Interviewer: The target is a DUF3617 family protein from Alphaproteobacteria.

Its sequence is: MKQKSLFSAAMIAALAFSFSTVASDDEGDKKELTRGEKRLEKIERDYEPTGKTRYCVNLRFLRDSKIIDDKTIFFHGLGKTGYMNRMSNRCARLAQEERFMYSTSISQLCKGEIITVLDSFGRQWGSCSLGKFEEWKKKDKDDKEQEKDDQ

The starting minibinder is: MLFDLSDPNVPPIDVPAEKVNEIARMARRLGRLYLLEWDSEDGSTRNRIPIGKDGSVMYFQEPQ

Folding the sequences together gives this model.
Amino acid sequence: MKQKSLFSAAMIAALAFSFSTVASDDEGDKKELTRGEKRLEKIERDYEPTGKTRYCVNLRFLRDSKIIDDKTIFFHGLGKTGYMNRMSNRCARLAQEERFMYSTSISQLCKGEIITVLDSFGRQWGSCSLGKFEEWKKKDKDDKEQEKDDQ
Amino acid sequence: MLFDLSDPNVPPIDVPAEKVNEIARMARRLGRLYLLEWDSEDGSTRNRIPIGKDGSVMYFQEPQ
């Protein structure tokens, strides 16, 4: 009964080897990560969402922001606080330019505030409206290094 | 850094970003133009806040 042992071993090995090559598509996706996706990975490593949202954040609490994609901005706050803002509409070229402006006279940045994308020559491109601010908080040192229980 | 745009002879001073609302009130009180500027902690972005004589605020962010 030579047939079953020879065929089983040879066929399984060849097919398994061939399908191992298909897994390289995942490696290709890693190599194609956008700058914003890399930023999001870093933010998620260092911060966690609190489940709280705010309509407005006082300007004194804002330090800078990182563009995640055309609809998503992470604002670094003071100390351990940050804010994820997810807009309902894409802001054309926001992720490409990573340059934007807004203005306010109320000392706060709120949901519905209009931001305008600028190019490197200062030309205005698209405008879009901010969403709510999802509060995020820096992880404690122990949580960040690893934890057996993610609370 | 805080720049007095109404008087170029005033040297810039080191003022943190969280003072923006105090500077806006001062701009309105004195009728002066200011620029509050800082780089992000990782140095990847520059942040600028021109503050108008009425205390209004514009915010700009750009990569560097």
């Amino acid at each position: 009964m030579k047939q079953k042992s020879l065929f089983s071993a040879a066929m399984i090995a060849a097919l398994a080897f061939s399908f191992s090559t298909v897994a390289s598509d995942d490696e290709g996706d890693k190599k194609e990560l956008t700058r914003g996706e890399k930023r999001l990975e870093k933010i998620e490593r260092d911060y966690e969402p609190t489940g709280k949202t705010r309509y407005c954040v006082n300007l004194r609490f804002l330090r800078d922001s990182k563009i995640i994609d055309d609809k998503t901005i992470f604002f670094h706050g003071l100390g351990k606080t940050g804010y994820m803002n997810r807009m309902s509409n894409r802001c054309a070229r926001l992720a490409q330019e990573e340059r934007f402006m807004y203005s306010t006279s109320i000392s706060q940045l709120c949901k519905g505030e209009i931001i305008t994308v600028l190019d490197s020559f200062g030309r205005q491109w698209g405008s879009c409206s901010l969403g709510k601010f999802e509060e995020w908080k820096k992880k404690d040192k122990d949580d960040k290094e690893q934890e057996k229980d993610d609370q | 850094m805080l720049f007095d745009l109404s008087d170029p002879n005033v040297p810039p001073i080191d003022v943190p970003a969280e003072k923006v609302n105090e500077i806006a009130r001062m701009a309105r009180r004195l009728g002066r133009l200011y620029l509050l500027e800082w780089d992000s902690e990782d140095g990847s972005t520059r942040n600028r806040i021109p503050i108008g004589k009425d205390g209004s605020v514009m915010y700009f962010q750009e990569p560097q």

All structures and binding changes here are computer predictions, not laboratory measurements.

What does proline in place of the binder's Ala17 do?

Designer: It is predicted to improve binding, and this mutant becomes the current lead. In this loop, alanine only grazes the target's Arg63, whereas proline rests against it, though binder Val20 loses contact with target Arg60. The ring may help by adding contact surface and stiffening the loop.

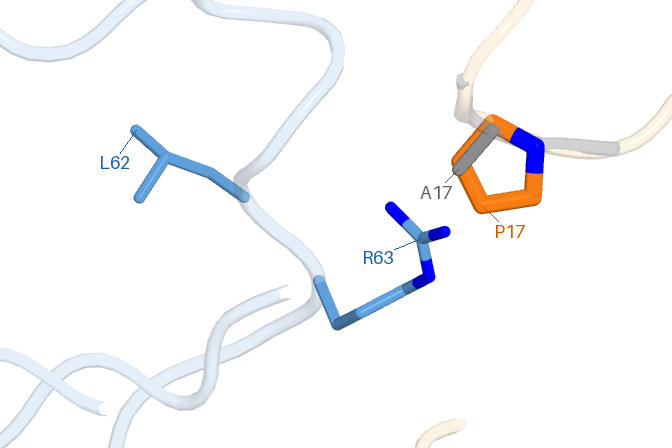
Proline (orange) in place of Ala17 (gray), with target Leu62 and Arg63 in blue. Throughout, dashed lines are the polar contacts of just the one model drawn; some don't hold up in repeat predictions, and the text doesn't count them.

Interviewer: And isoleucine in place of that Pro17?

Designer: It scores far below the current lead, so proline stays. Isoleucine loses the contact with target Arg63, which suggests that proline's shape matters more here than hydrophobic bulk.

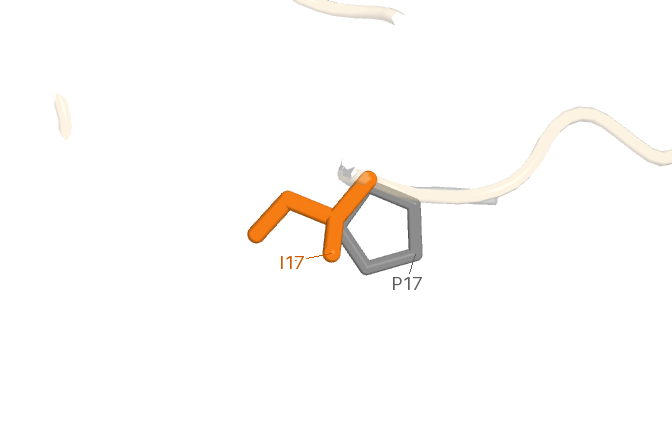
Isoleucine in place of Pro17, with the earlier binder overlaid on the new pose.

Interviewer: What about alanine in place of Asn21, in the binder's first helix?

Designer: That is predicted to diminish binding sharply. Asparagine hydrogen-bonds to target Asn58 and lies against target Ser107. Alanine keeps neither contact and the binder shifts, so the polar side chain probably helps position the helix.

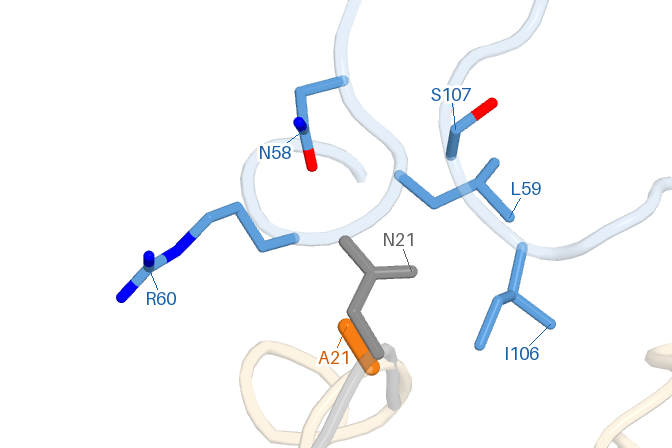
Alanine in place of Asn21, with target Asn58, Leu59, Arg60, Ile106 and Ser107.

Interviewer: Alanine in place of Ser56, on the binder's fourth strand?

Designer: This mutant scores below the current lead. Both residues only brush the target's Thr104 and Ser105, so the contacts don't explain the drop.

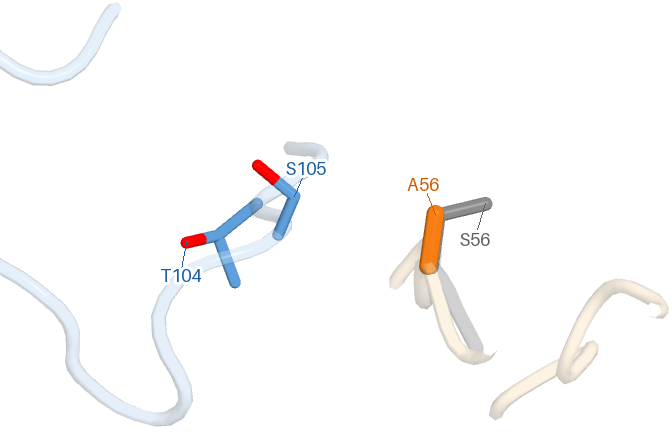
Alanine in place of Ser56, beside target Thr104 and Ser105.

Interviewer: On the same strand, how does glutamate in place of Phe60 fare?

Designer: It is predicted to impair binding severely. Phenylalanine sits against the target's Met101 and Leu118, while the mutant cannot be placed on the target reliably. A charged carboxylate is probably a poor match for that hydrophobic patch.

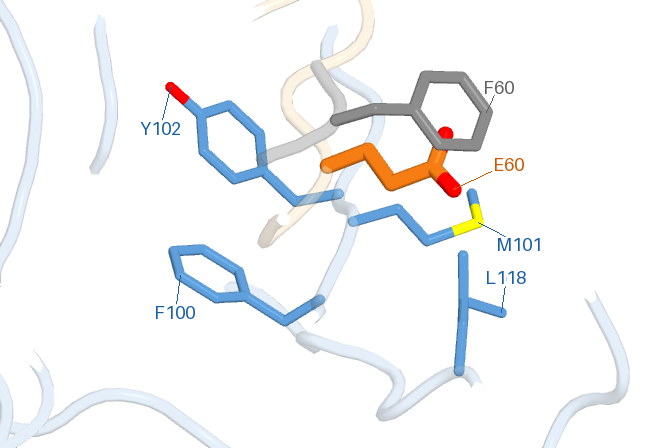
Glutamate in place of Phe60, overlaid on the earlier pose, with target Phe100, Met101, Tyr102 and Leu118.

Interviewer: And histidine in place of its neighbour Tyr59?

Designer: That scores far below the current lead. Tyrosine lies against target Phe100 and Tyr102 and pairs its backbone with the latter. With histidine the binder adopts a different pose, in which this residue bonds to both backbones but leans on target Met101. In this design, the larger ring may help hold the strand in position.

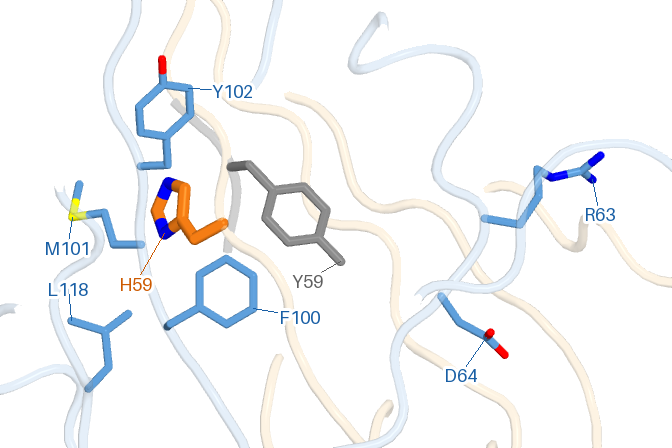
Histidine in place of Tyr59, with target residues including Phe100, Met101 and Tyr102.

Interviewer: Further along the strand, aspartate in place of Glu62?

Designer: The substitution is predicted to diminish binding greatly. Aspartate keeps both the contact and the salt bridge with target Arg99. Elsewhere, binder Asn47 gains contact with target Asp64, and binder Asn21 stops resting on target Ser107. None of this clearly accounts for so large a loss.

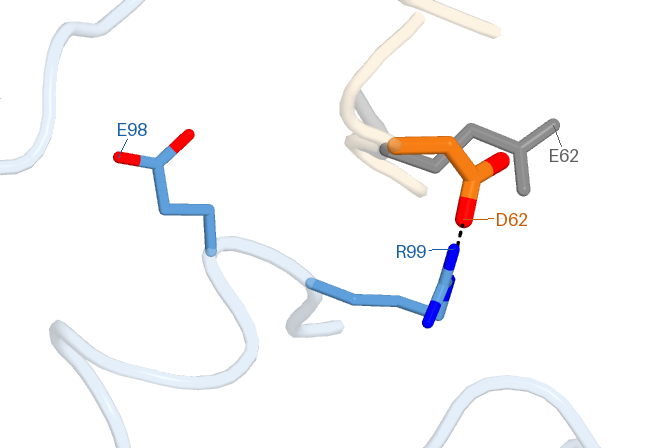
Aspartate in place of Glu62, with target Glu98 and Arg99.

Interviewer: What happens with tyrosine in place of Pro50, on the binder's third strand?

Designer: It is predicted to boost binding and joins Pro17 in the current lead. Neither residue makes lasting contact with the target. Tyrosine generally suits a strand better than proline, which lacks a backbone amide hydrogen, so the benefit may come through the binder's own fold.

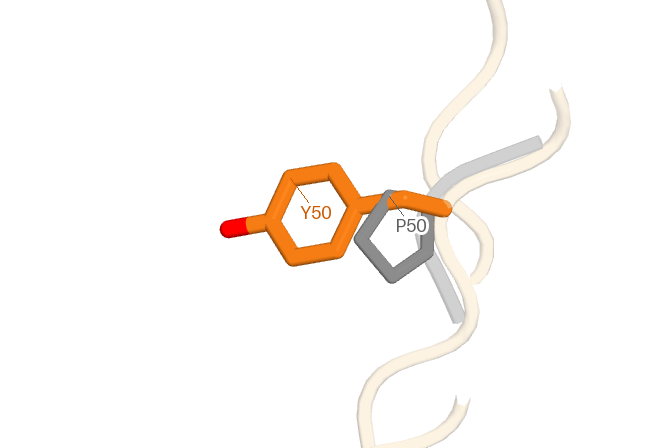
Tyrosine in place of the binder's Pro50.

Interviewer: With Tyr50 present, what does histidine in place of Tyr59 do?

Designer: Now it scores about level with the current lead, which keeps Tyr59. Histidine loses target Phe100 but retains the contact and backbone pairing with target Tyr102, adding a hydrogen bond to it. Binder Ser44 loses its bond to target Lys66. Only Tyr50 separates this mutant from the earlier histidine one, so a steadier fold may be making the position more tolerant.

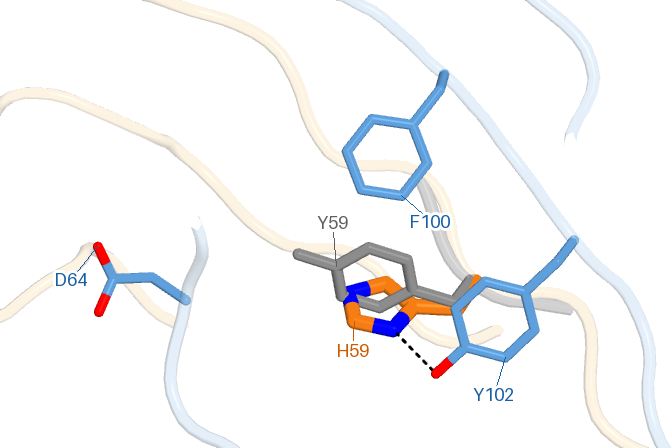
Histidine in place of Tyr59, with target Asp64, Phe100 and Tyr102.

Interviewer: And methionine in place of Tyr59?

Designer: That is predicted to impair binding. Like histidine, it keeps target Tyr102, loses target Phe100 and costs binder Ser44 its hydrogen bond. Binder Asn21 also trades packing for a hydrogen bond at target Ser107. Methionine has neither a ring nor histidine's added bond, which may explain the difference.

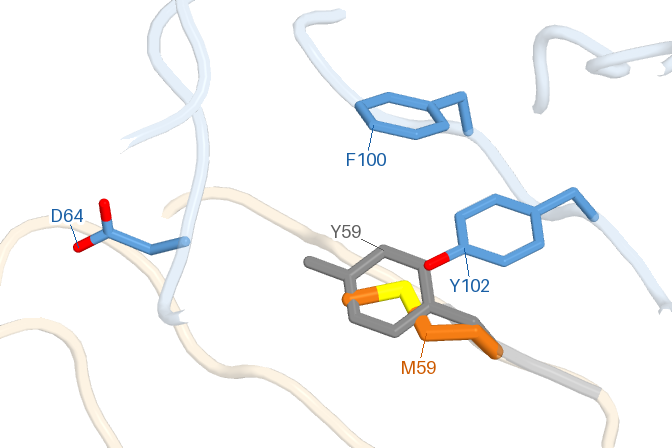
Methionine in place of Tyr59, with target Asp64, Phe100 and Tyr102.

Interviewer: Arginine in place of Lys19, in a binder loop?

Designer: Predicted binding is essentially unchanged, and lysine stays. The positive charge is conserved, and neither side chain settles on the target.

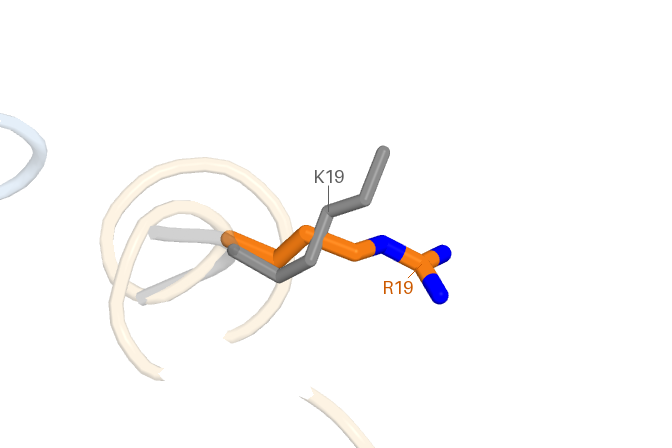
Arginine in place of the binder's Lys19.

Interviewer: How about glutamine in place of the binder's Glu62?

Designer: It scores on a par with the current lead and isn't kept. Glutamine still lies along target Arg99 but forms no salt bridge, suggesting that the charge pair adds little.

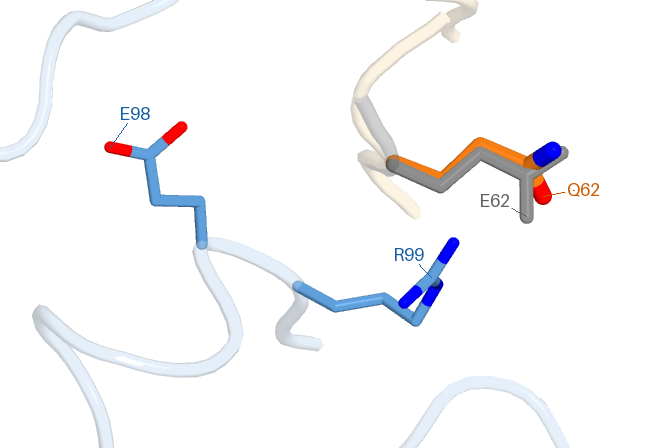
Glutamine in place of Glu62, with target Glu98 and Arg99.

Interviewer: And alanine in place of Glu62?

Designer: Again, predicted binding hardly moves, so glutamate remains. Even this small side chain touches target Arg99, and losing the salt bridge has no evident cost.

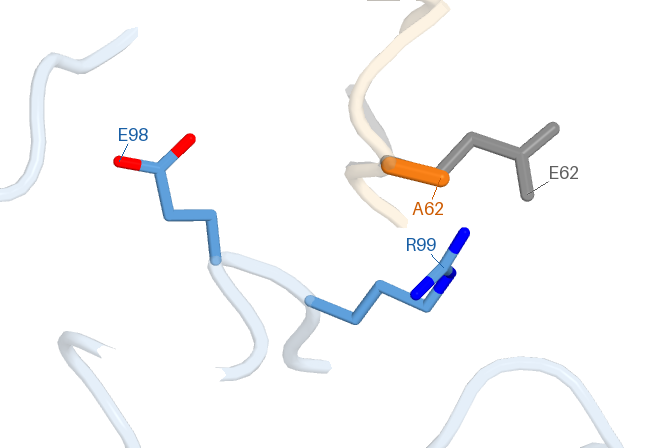
Alanine in place of Glu62, with target Glu98 and Arg99.

Interviewer: What does tyrosine in place of Ile49 do on the binder's third strand?

Designer: This mutant scores above the current lead and replaces it. Isoleucine has no consistent contact with the target, whereas tyrosine just reaches the target's Leu59, Leu62 and Tyr102. Binder Asn21 also gains a hydrogen bond to target Ser107. The ring may partly cover that hydrophobic surface, though such light contact makes the explanation tentative.

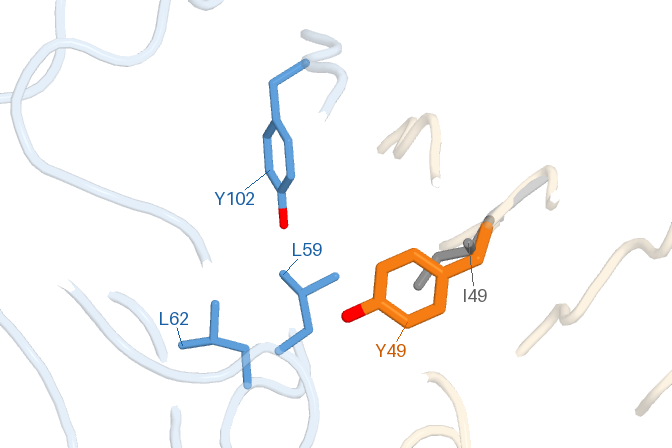
Tyrosine in place of Ile49, with target Leu59, Leu62 and Tyr102.

Interviewer: Asparagine in place of Asp42, in a binder loop?

Designer: It scores about the same, so aspartate stays. The salt bridge to target Lys66 disappears, along with binder Ser44's bond to that lysine and binder Ser56's contact with target Ser105. These interactions appear dispensable, perhaps because water satisfies the polar groups nearly as well.

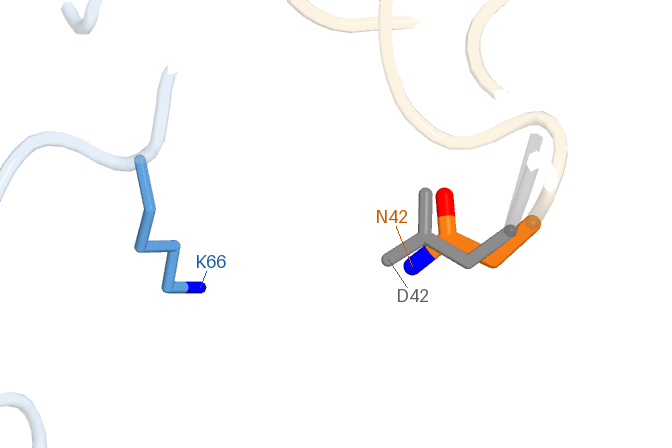
Asparagine in place of Asp42, with target Lys66.

Interviewer: Back in the binder's helix, threonine in place of Asn21?

Designer: Predicted binding holds steady, and the current lead stands. Asparagine's hydrogen bonds to target Asn58 and Ser107 give way to faint contacts with those residues and target Arg60, and binder Ser56 slips off target Ser105. So the bonds seem unnecessary in this design. Threonine may fill space that alanine cannot, but the alanine mutant also lacks Tyr49 and Tyr50.

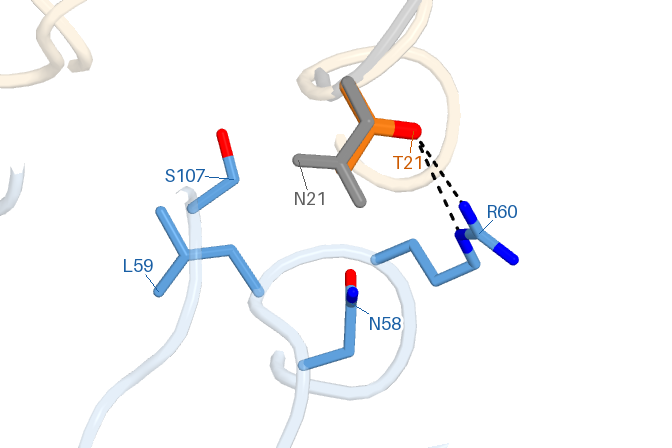
Threonine in place of Asn21, with target Asn58, Leu59, Arg60 and Ser107.

Interviewer: What about serine in place of the binder's Glu62?

Designer: It scores roughly level and isn't adopted. Serine touches target Arg99 without the salt bridge. Binder Asn21 loses its bond to target Ser107 and binder Ser56 its contact with target Ser105, apparently at little cost.

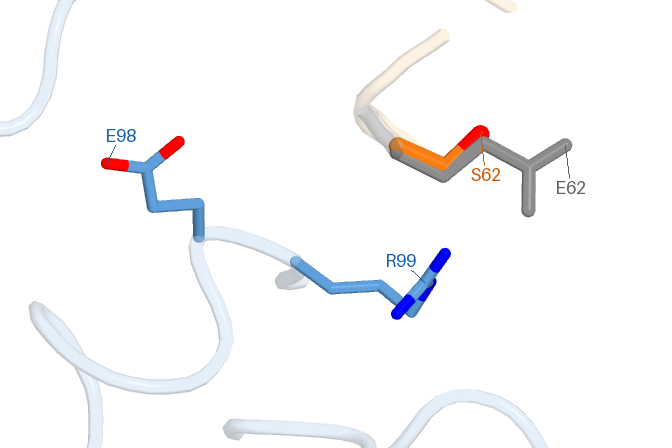
Serine in place of Glu62, with target Glu98 and Arg99.

Interviewer: And glutamine in place of Glu62, now that the binder has Tyr49?

Designer: Once more it leaves predicted binding about the same, and glutamate stays. Contact with target Arg99 survives while the salt bridge goes, further evidence that the charge is optional.

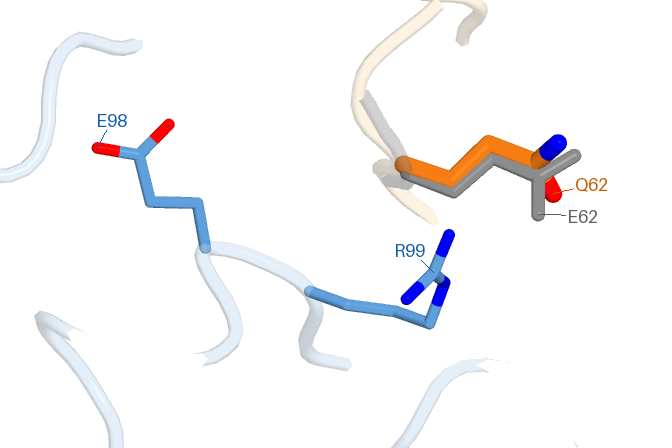
Glutamine in place of Glu62, beside target Glu98 and Arg99.

Interviewer: How does leucine in place of Ala27 fare in the binder's helix?

Designer: It is predicted to diminish binding. Neither residue engages the target steadily, but the pose moves. Binder Asn21 and Arg25 pick up target Ile106, while binder Glu18 loses its contact and salt bridge with target Arg63, and binder Val20 leaves target Leu59. The added bulk may displace the helix.

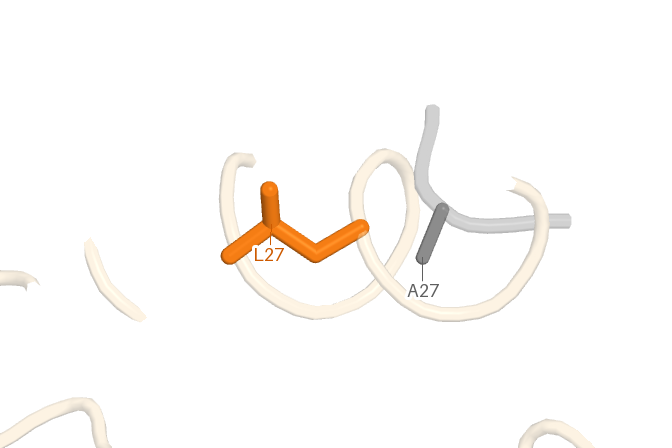
Leucine in place of the binder's Ala27.

Interviewer: Which design comes out best overall?

Designer: The one with proline in place of Ala17, tyrosine in place of Ile49 and tyrosine in place of Pro50. It scores far above the starting design, and its interface is predicted with confidence.

Its sequence is: MLFDLSDPNVPPIDVPPEKVNEIARMARRLGRLYLLEWDSEDGSTRNRYYIGKDGSVMYFQEPQ

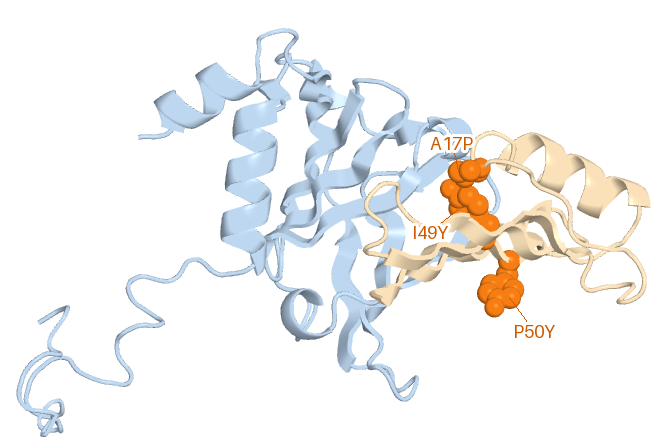
The final complex, with the target pale blue, the binder pale orange and the substituted side chains as orange spheres.

Interviewer: So what does this target want from a binder?

Designer: The predictions favor a strand that pairs backbones with the target, here binder Val57, Tyr59 and Gln61 with target Thr104, Tyr102 and Phe100. On that strand they favor hydrophobic Phe60 against target Met101 and Leu118, and a ring at 59, where tyrosine is more dependable than histidine. Binder Glu18 and Trp38 also meet target Arg63, though no substitution tests them.

Elsewhere on the binder, they favor proline at 17 against that same arginine, asparagine or threonine at 21, tyrosine at 49 reaching toward the target's leucines, and strand-friendly tyrosine at 50. The salt bridges from binder positions 42 and 62 each look optional.

They argue against glutamate at 60, methionine at 59, isoleucine at 17 and leucine's bulk at 27. Alanine at 21 or 56 and aspartate at 62 are also disfavored, although those results come from an early design, and position 59 shows that tolerance can change with the rest of the binder.